# Side-chain substitutions in a minibinder against a phage envelope protein

The target is a phage envelope protein from Enterobacteriaceae.

Target sequence: MELLDMLRDYFEQVRSNSDFLSFLKELRSNNISYYIYFVSTGNVKFVTTTDAFVSMKSNRTILRVNSATCAGKVRLAARRHFTGVTTYDQYCRELARAGVFKWVVDLSDNTRQYWSQDNTILHVENVIQPR

Starting binder sequence: MKKKLIIKYAASAKFILDDDDWEKSIQEVSELTRKSVRKKLKEAGLDVKDDSDLDQIVELLRINGVAEFDYINDDGDSYHVYVKVIQ

All structures and outcomes described here are computational predictions, and none has been tested by experiment.

1. With the starting design as the baseline, the first mutant changes binder Glu68 to Lys and is predicted to be severely damaging. Glu68, on the binder's third strand, lies against target Phe38 and Phe101 and forms a salt bridge with target Lys102. The lysine still touches Phe101, but it leaves Phe38 and brings a positive charge close to Lys102. Turning attraction into repulsion is the likely cause, although hydrogen bonds to target Tyr34 and Gln117 also disappear elsewhere.

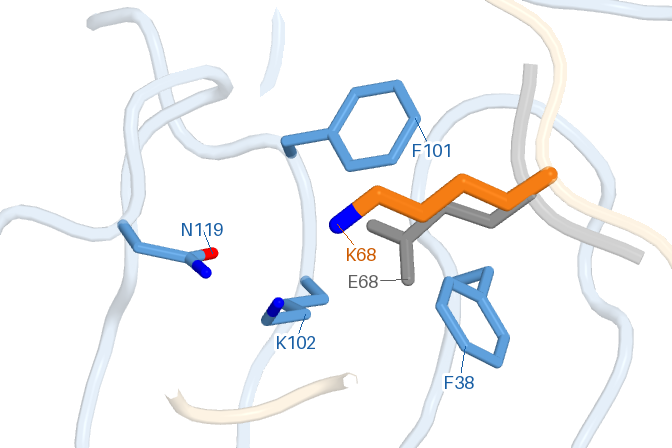
Glu68 to Lys beside target Phe38, Phe101 and Lys102, with the old side chain in gray, the new one in orange and target residues in blue. Only one of the repeated predictions is pictured each time, with dashes for its possible hydrogen bonds; the text goes by what most predictions agree on, which may be fewer bonds.

2. Changing binder Glu68 to Arg is also predicted to be severely damaging. Arginine preserves the packing against both target Phe38 and Phe101, yet it too places a like charge beside target Lys102. Since keeping the aromatic contacts does not rescue the mutant, charge appears to be the deciding property. Glu68 stays.

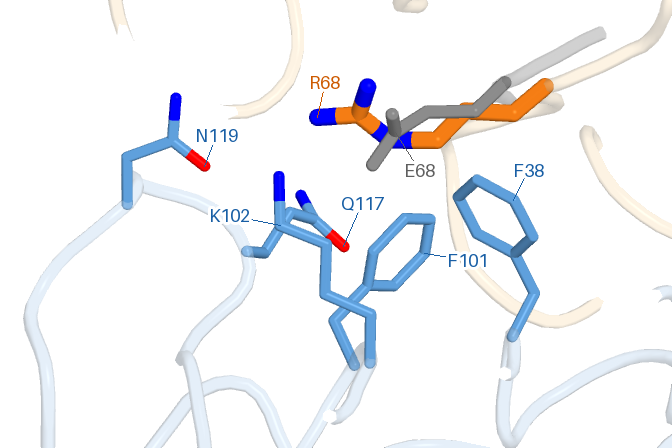
Glu68 to Arg, shown with target Phe38, Phe101 and Lys102.

3. This mutant combines Ala11 to Leu, in a binder loop, with Asp70 to Glu, on the third strand, and the pair is predicted to be damaging. Ala11 only grazes target Asp51 and Phe53, and leucine finds no lasting contact. Glu70 keeps the aspartate's packing with target Phe53 and its hydrogen bond to target Ser55, but loses the salt bridge to target Lys45. The longer side chain may be unable to satisfy all these partners at once, though either substitution could be responsible. Neither is kept.

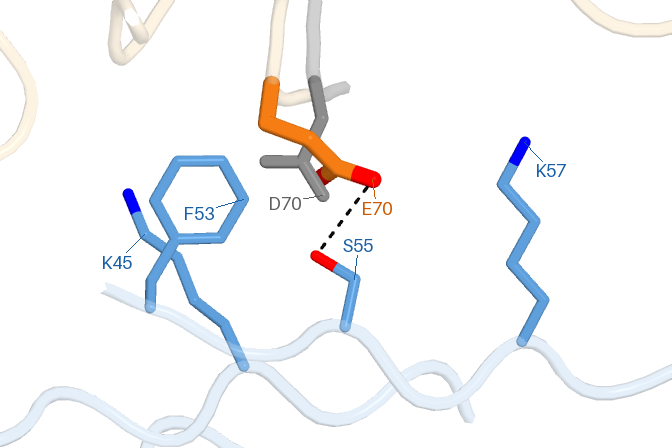
Asp70 to Glu among target Lys45, Phe53, Ser55 and Lys57.

4. Together, Ala13 to His in the binder loop and Ile63 to Val in the second helix are predicted to be advantageous. Ala13 contacts only target Tyr34. Histidine retains the backbone hydrogen bond to Tyr34, adds another to target Asp51, hydrogen bonds to target Lys45, and settles against Lys45, Val47 and Phe53. Val63 meets target Ile62 and Arg64 just as isoleucine does. The contacts suggest that histidine's flat, polar ring suits this mixed polar and nonpolar surface, but this mutant does not separate the substitutions. Both enter the baseline.

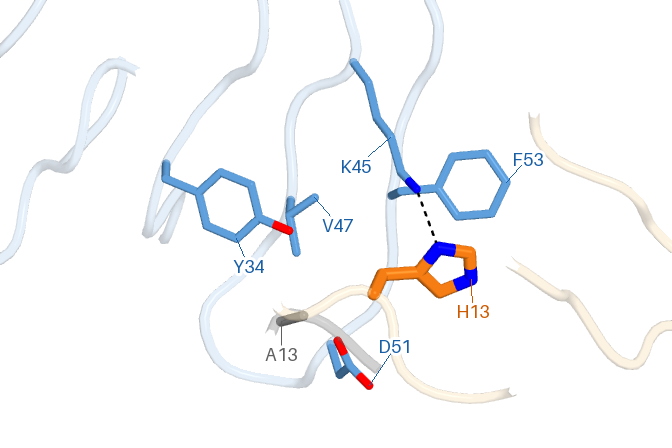
Ala13 to His, with target Tyr34, Lys45, Val47, Asp51 and Phe53.

5. Pairing Ile16 to Leu in the binder loop with Lys84 to Leu on the fourth strand is predicted to be highly damaging. Leu16 rests on target Trp115 as isoleucine does, although neighboring binder Phe15 loses touch with target Asp106. Leu84 gives up the salt bridge to target Asp118 and makes nothing in its place. The missing charge pair is a plausible cause, but the loop change may contribute. The baseline is unchanged.

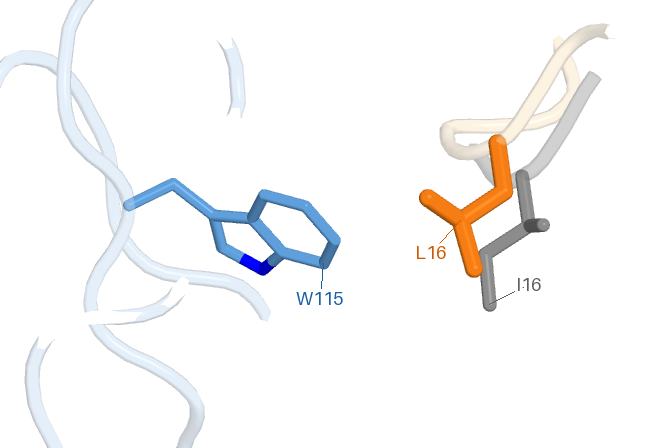
Ile16 to Leu next to target Trp115.

6. Binder Asn64 to Lys and Asp70 to Val, made together, are predicted to be severely damaging. In the baseline, Asn64 on the second helix hydrogen bonds to the backbone of target Leu63 and Val65, while Asp70 engages target Lys45, Phe53 and Ser55. The mutant cannot be placed reliably on the target, so its contacts are unknown. Lysine lacks the compact amide and valine lacks the charge, and either loss could matter. Both substitutions are discarded.

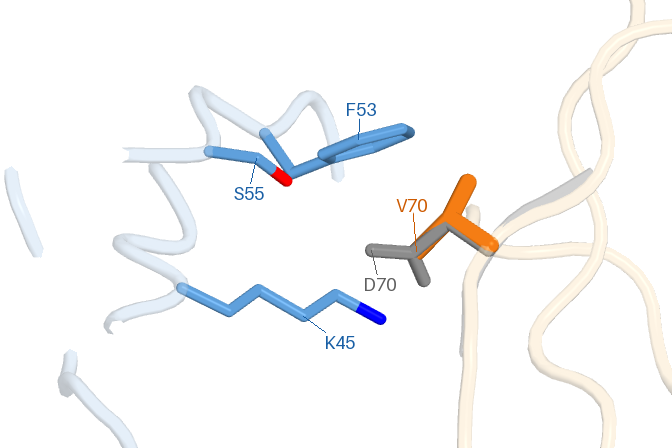
Asp70 to Val, superimposed on the baseline pose, with target Lys45, Phe53 and Ser55.

7. On the binder's second helix, Glu59 to Arg is predicted to be damaging. Both side chains lie against target Ile62, so the contacts do not explain the result. An added positive charge may be unwelcome on a target surface that carries Lys57 and Arg64, but this is conjecture. Glu59 is retained.

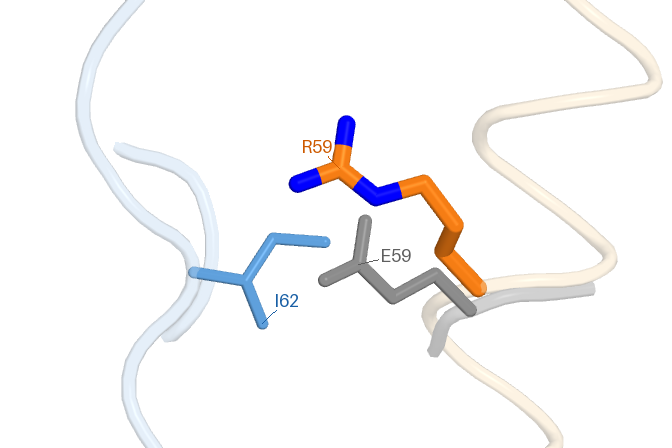
Glu59 to Arg beside target Ile62.

8. The binder loop substitution Phe15 to Pro is predicted to be tolerated, leaving the design about level with the baseline. Phe15 touches target Tyr34, Val104, Asp106 and Trp115, and its backbone hydrogen bonds to Tyr34. Proline keeps only the packing with Tyr34 and Val104, while the backbone of binder Lys14 takes up a hydrogen bond to Tyr34. This adjustment may offset the losses. With no clear gain, the baseline keeps Phe15.

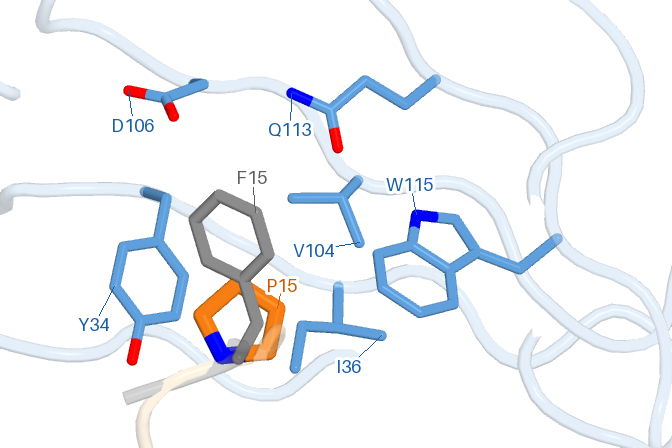
Phe15 to Pro, shown with target Tyr34, Val104, Asp106 and Trp115.

9. Changing binder Asn64 to Arg is predicted to be severely damaging, and no dependable bound arrangement emerges. Here the effect belongs to position 64 alone. Asparagine's short amide can both donate and accept hydrogen bonds, which suits the target backbone at Leu63 and Val65. A long, charged side chain probably cannot fit the same space, a reading that also agrees with the lysine in mutant 6. Asn64 stays.

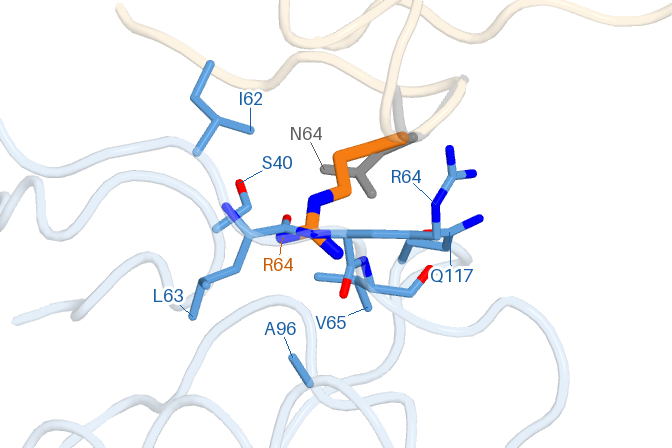
Asn64 to Arg, superimposed on the baseline pose, near target Ser40, Leu63, Arg64, Val65 and Gln117.

10. Binder Lys84 to Asn is predicted to be highly damaging. The shorter, neutral side chain loses the salt bridge to target Asp118 and has no stable partner. In the loop, binder His13 also loses its hold on target Lys45 and Asp51. Taken with mutant 5, this suggests that the charge pair helps seat the binder as a whole. Lys84 remains in the baseline.

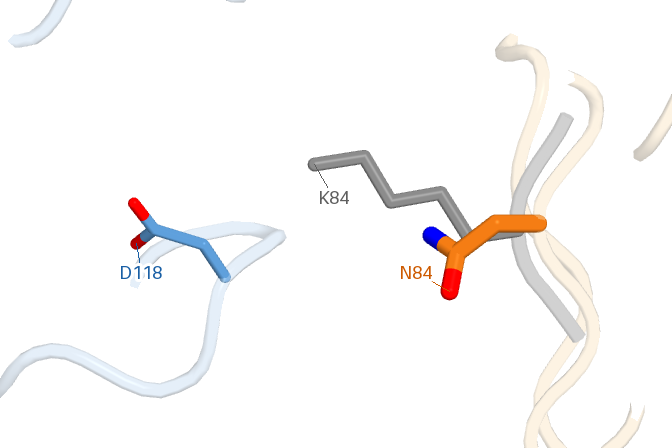
Lys84 to Asn opposite target Asp118.

11. A mutant carrying Val63 to Trp on the binder's second helix and His80 to Asp on its fourth strand is predicted to be severely damaging. Val63 normally sits against target Ile62 and Arg64, and His80 hydrogen bonds to target Lys45. The mutant's position on the target is too uncertain for new contacts to be read. Tryptophan may be too bulky, or aspartate may be a poor replacement for the histidine ring, but the effects cannot be separated. Neither is adopted.

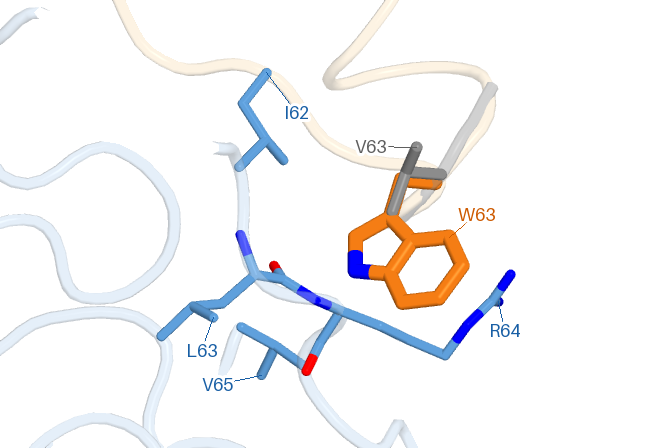
Val63 to Trp, superimposed on the baseline pose, with target Ile62, Leu63, Arg64 and Val65.

12. In the binder loop, His13 to Ile is predicted to be damaging. Isoleucine touches only target Tyr34, giving up the histidine's hydrogen bonds and its packing with target Lys45, Val47 and Phe53. Binder Phe15 also leaves Tyr34, and new contacts from binder Lys14 and Leu17 evidently do not compensate. Because Val63 is still present, the result supports a contribution from histidine itself, which hydrophobic bulk alone does not seem to supply. His13 is kept.

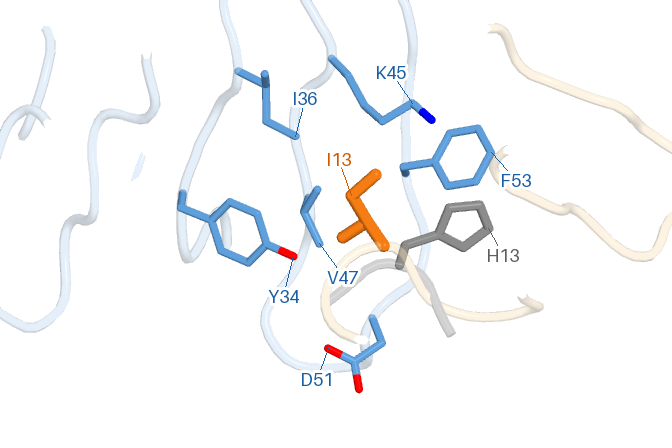
His13 to Ile, with target Tyr34, Lys45, Val47, Asp51 and Phe53.

13. Gln56 to Glu, on the binder's second helix, is predicted to be advantageous. Glutamine lies against target Thr41 and hydrogen bonds to target Asn43. Glutamate, nearly identical in shape, keeps both interactions and adds a salt bridge to target Lys57. The benefit most likely comes from adding a complementary charge without disturbing the existing fit. Glu56 joins the baseline.

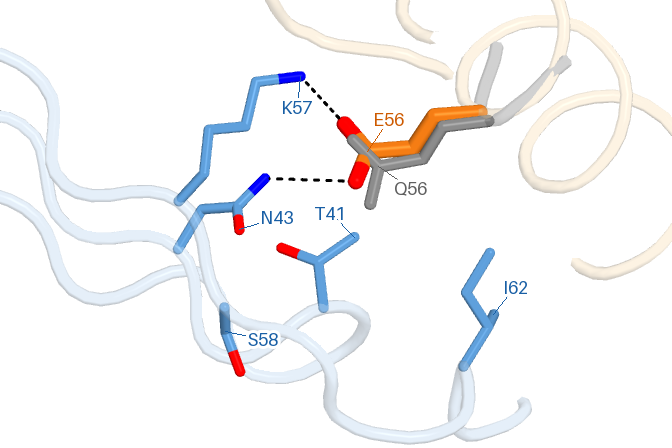
Gln56 to Glu among target Thr41, Asn43 and Lys57.

14. The combination of Ile16 to Gly in the binder loop and Ser25 to Ala on the second strand is predicted to be advantageous. Glycine gives up the contact with target Trp115, and position 25 has no steady contact before or after. Binder Lys14 gains packing and a backbone hydrogen bond with target Asp51, while binder Phe15 loses its backbone hydrogen bond to target Tyr34 and its contact with target Asp106. Glycine's flexibility may let the loop settle differently, but the contacts give no clear explanation and neither substitution is tested alone. Both pass into the baseline.

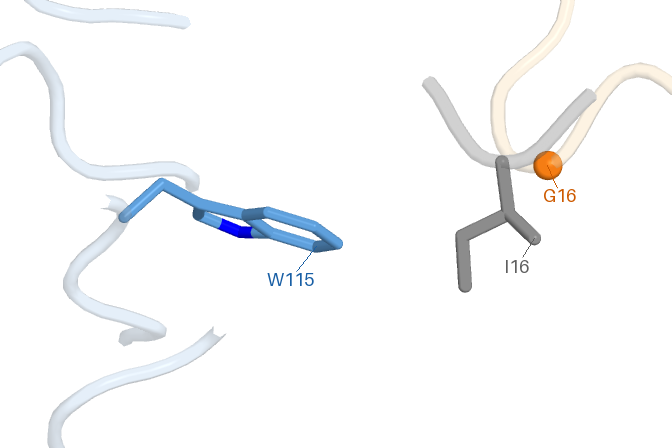
Ile16 to Gly next to target Trp115.

15. Making Glu68 to Gln and Asp70 to Glu together on the binder's third strand is predicted to be highly damaging. Gln68 hydrogen bonds to target Lys102, Asn119 and the backbone of Gln117, but loses the salt bridge to Lys102 and the packing with target Phe38. Glu70 this time keeps the salt bridge to target Lys45 and loses target Phe53 and Ser55. As in mutant 3, it reproduces only part of the aspartate's role. Binder Ser12 and His13 also lose hydrogen bonds. Both charge and reach may matter on this strand, and the baseline keeps Glu68 and Asp70.

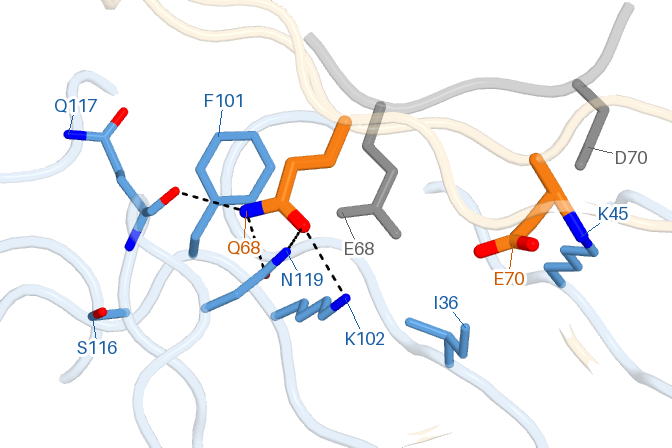
Glu68 to Gln and Asp70 to Glu, with target Lys45, Phe101, Lys102, Gln117 and Asn119.

16. On the binder's fourth strand, Tyr82 to Ala is predicted to be severely damaging. Tyrosine hydrogen bonds to the backbone of target Gln117, whereas alanine makes no lasting contact. Binder Asn64 also loses its backbone hydrogen bond to Gln117, and the loop loses packing with target Val47 and Asp51. The tyrosine may therefore support contacts beyond its own, and it is retained.

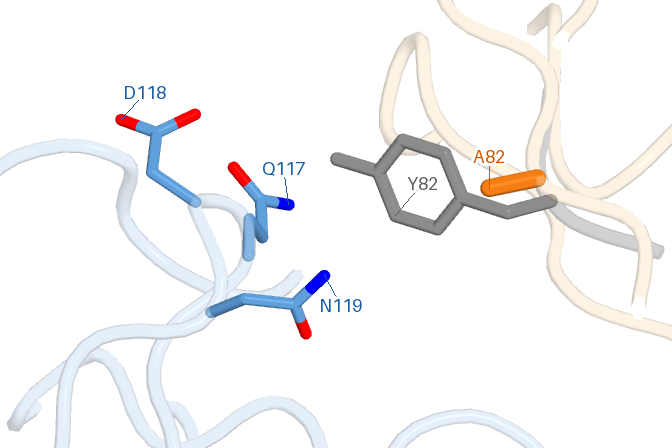
Tyr82 to Ala beside target Gln117, Asp118 and Asn119.

17. Changing binder Tyr82 to Lys is likewise predicted to be severely damaging. Lysine preserves the hydrogen bond to the backbone of target Gln117 and adds one to target Asn119. Yet binder Asn64 again loses its bond to Gln117, along with its packing against target Arg64. A hydrogen bond from position 82 is thus apparently insufficient, and the rigid aromatic ring probably helps hold this region in shape. Tyr82 stays.

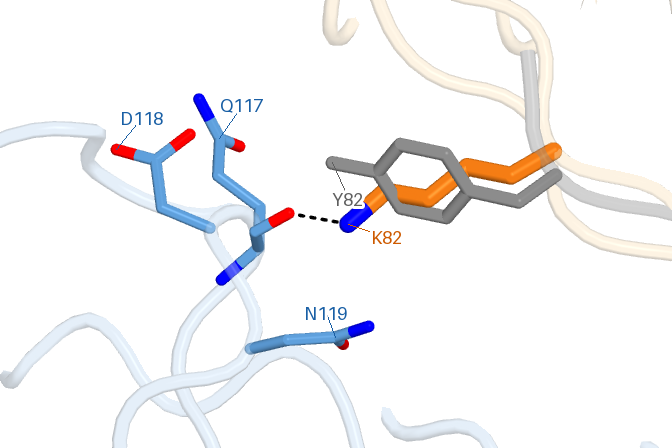
Tyr82 to Lys beside target Gln117, Asp118 and Asn119.

The best design overall is mutant 14, which carries Ala13 to His, Ile16 to Gly, Ser25 to Ala, Gln56 to Glu and Ile63 to Val. It is predicted to be far better than the starting design, and its interface is modelled with confidence.

Final binder sequence: MKKKLIIKYAASHKFGLDDDDWEKAIQEVSELTRKSVRKKLKEAGLDVKDDSDLDEIVELLRVNGVAEFDYINDDGDSYHVYVKVIQ

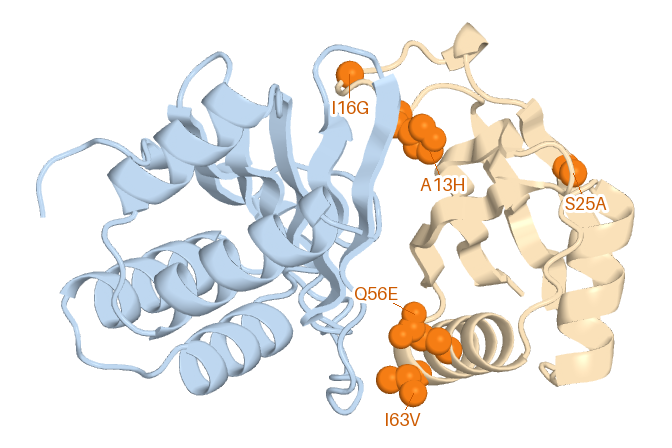
The final complex, with the target in pale blue, the binder in pale orange and side chains that differ from the start as orange spheres.

Against this target, the predictions favor a binder with complementary charges: Glu68 facing target Lys102, Asp70 facing target Lys45, Asp53 and Glu56 facing target Lys57, and Lys84 facing target Asp118. They also favor particular shapes. Binder position 64 suits a small amide that bonds to the target backbone, position 82 an aromatic tyrosine beside target Gln117, and position 13 a histidine that combines hydrogen bonding with packing on target Lys45, Val47 and Phe53. Binder Leu60, Val63 and Val66 supply nonpolar packing around target Ile62 and Phe101, although positions 60 and 66 are not varied here. Binder positions 15 and 16 appear more forgiving, and contact with target Trp115 from either one seems dispensable.

The predictions disfavor positive charge at binder positions 59 and 68, long basic side chains at 64, isoleucine in place of His13, and loss of the ring at 82 or the charge at 84. Glutamate or valine at 70, tryptophan at 63 and aspartate at 80 also call for caution, though each appears only alongside another substitution. The clearest route to a predicted gain is to keep a side chain's fit while adding a charge that the target can pair with.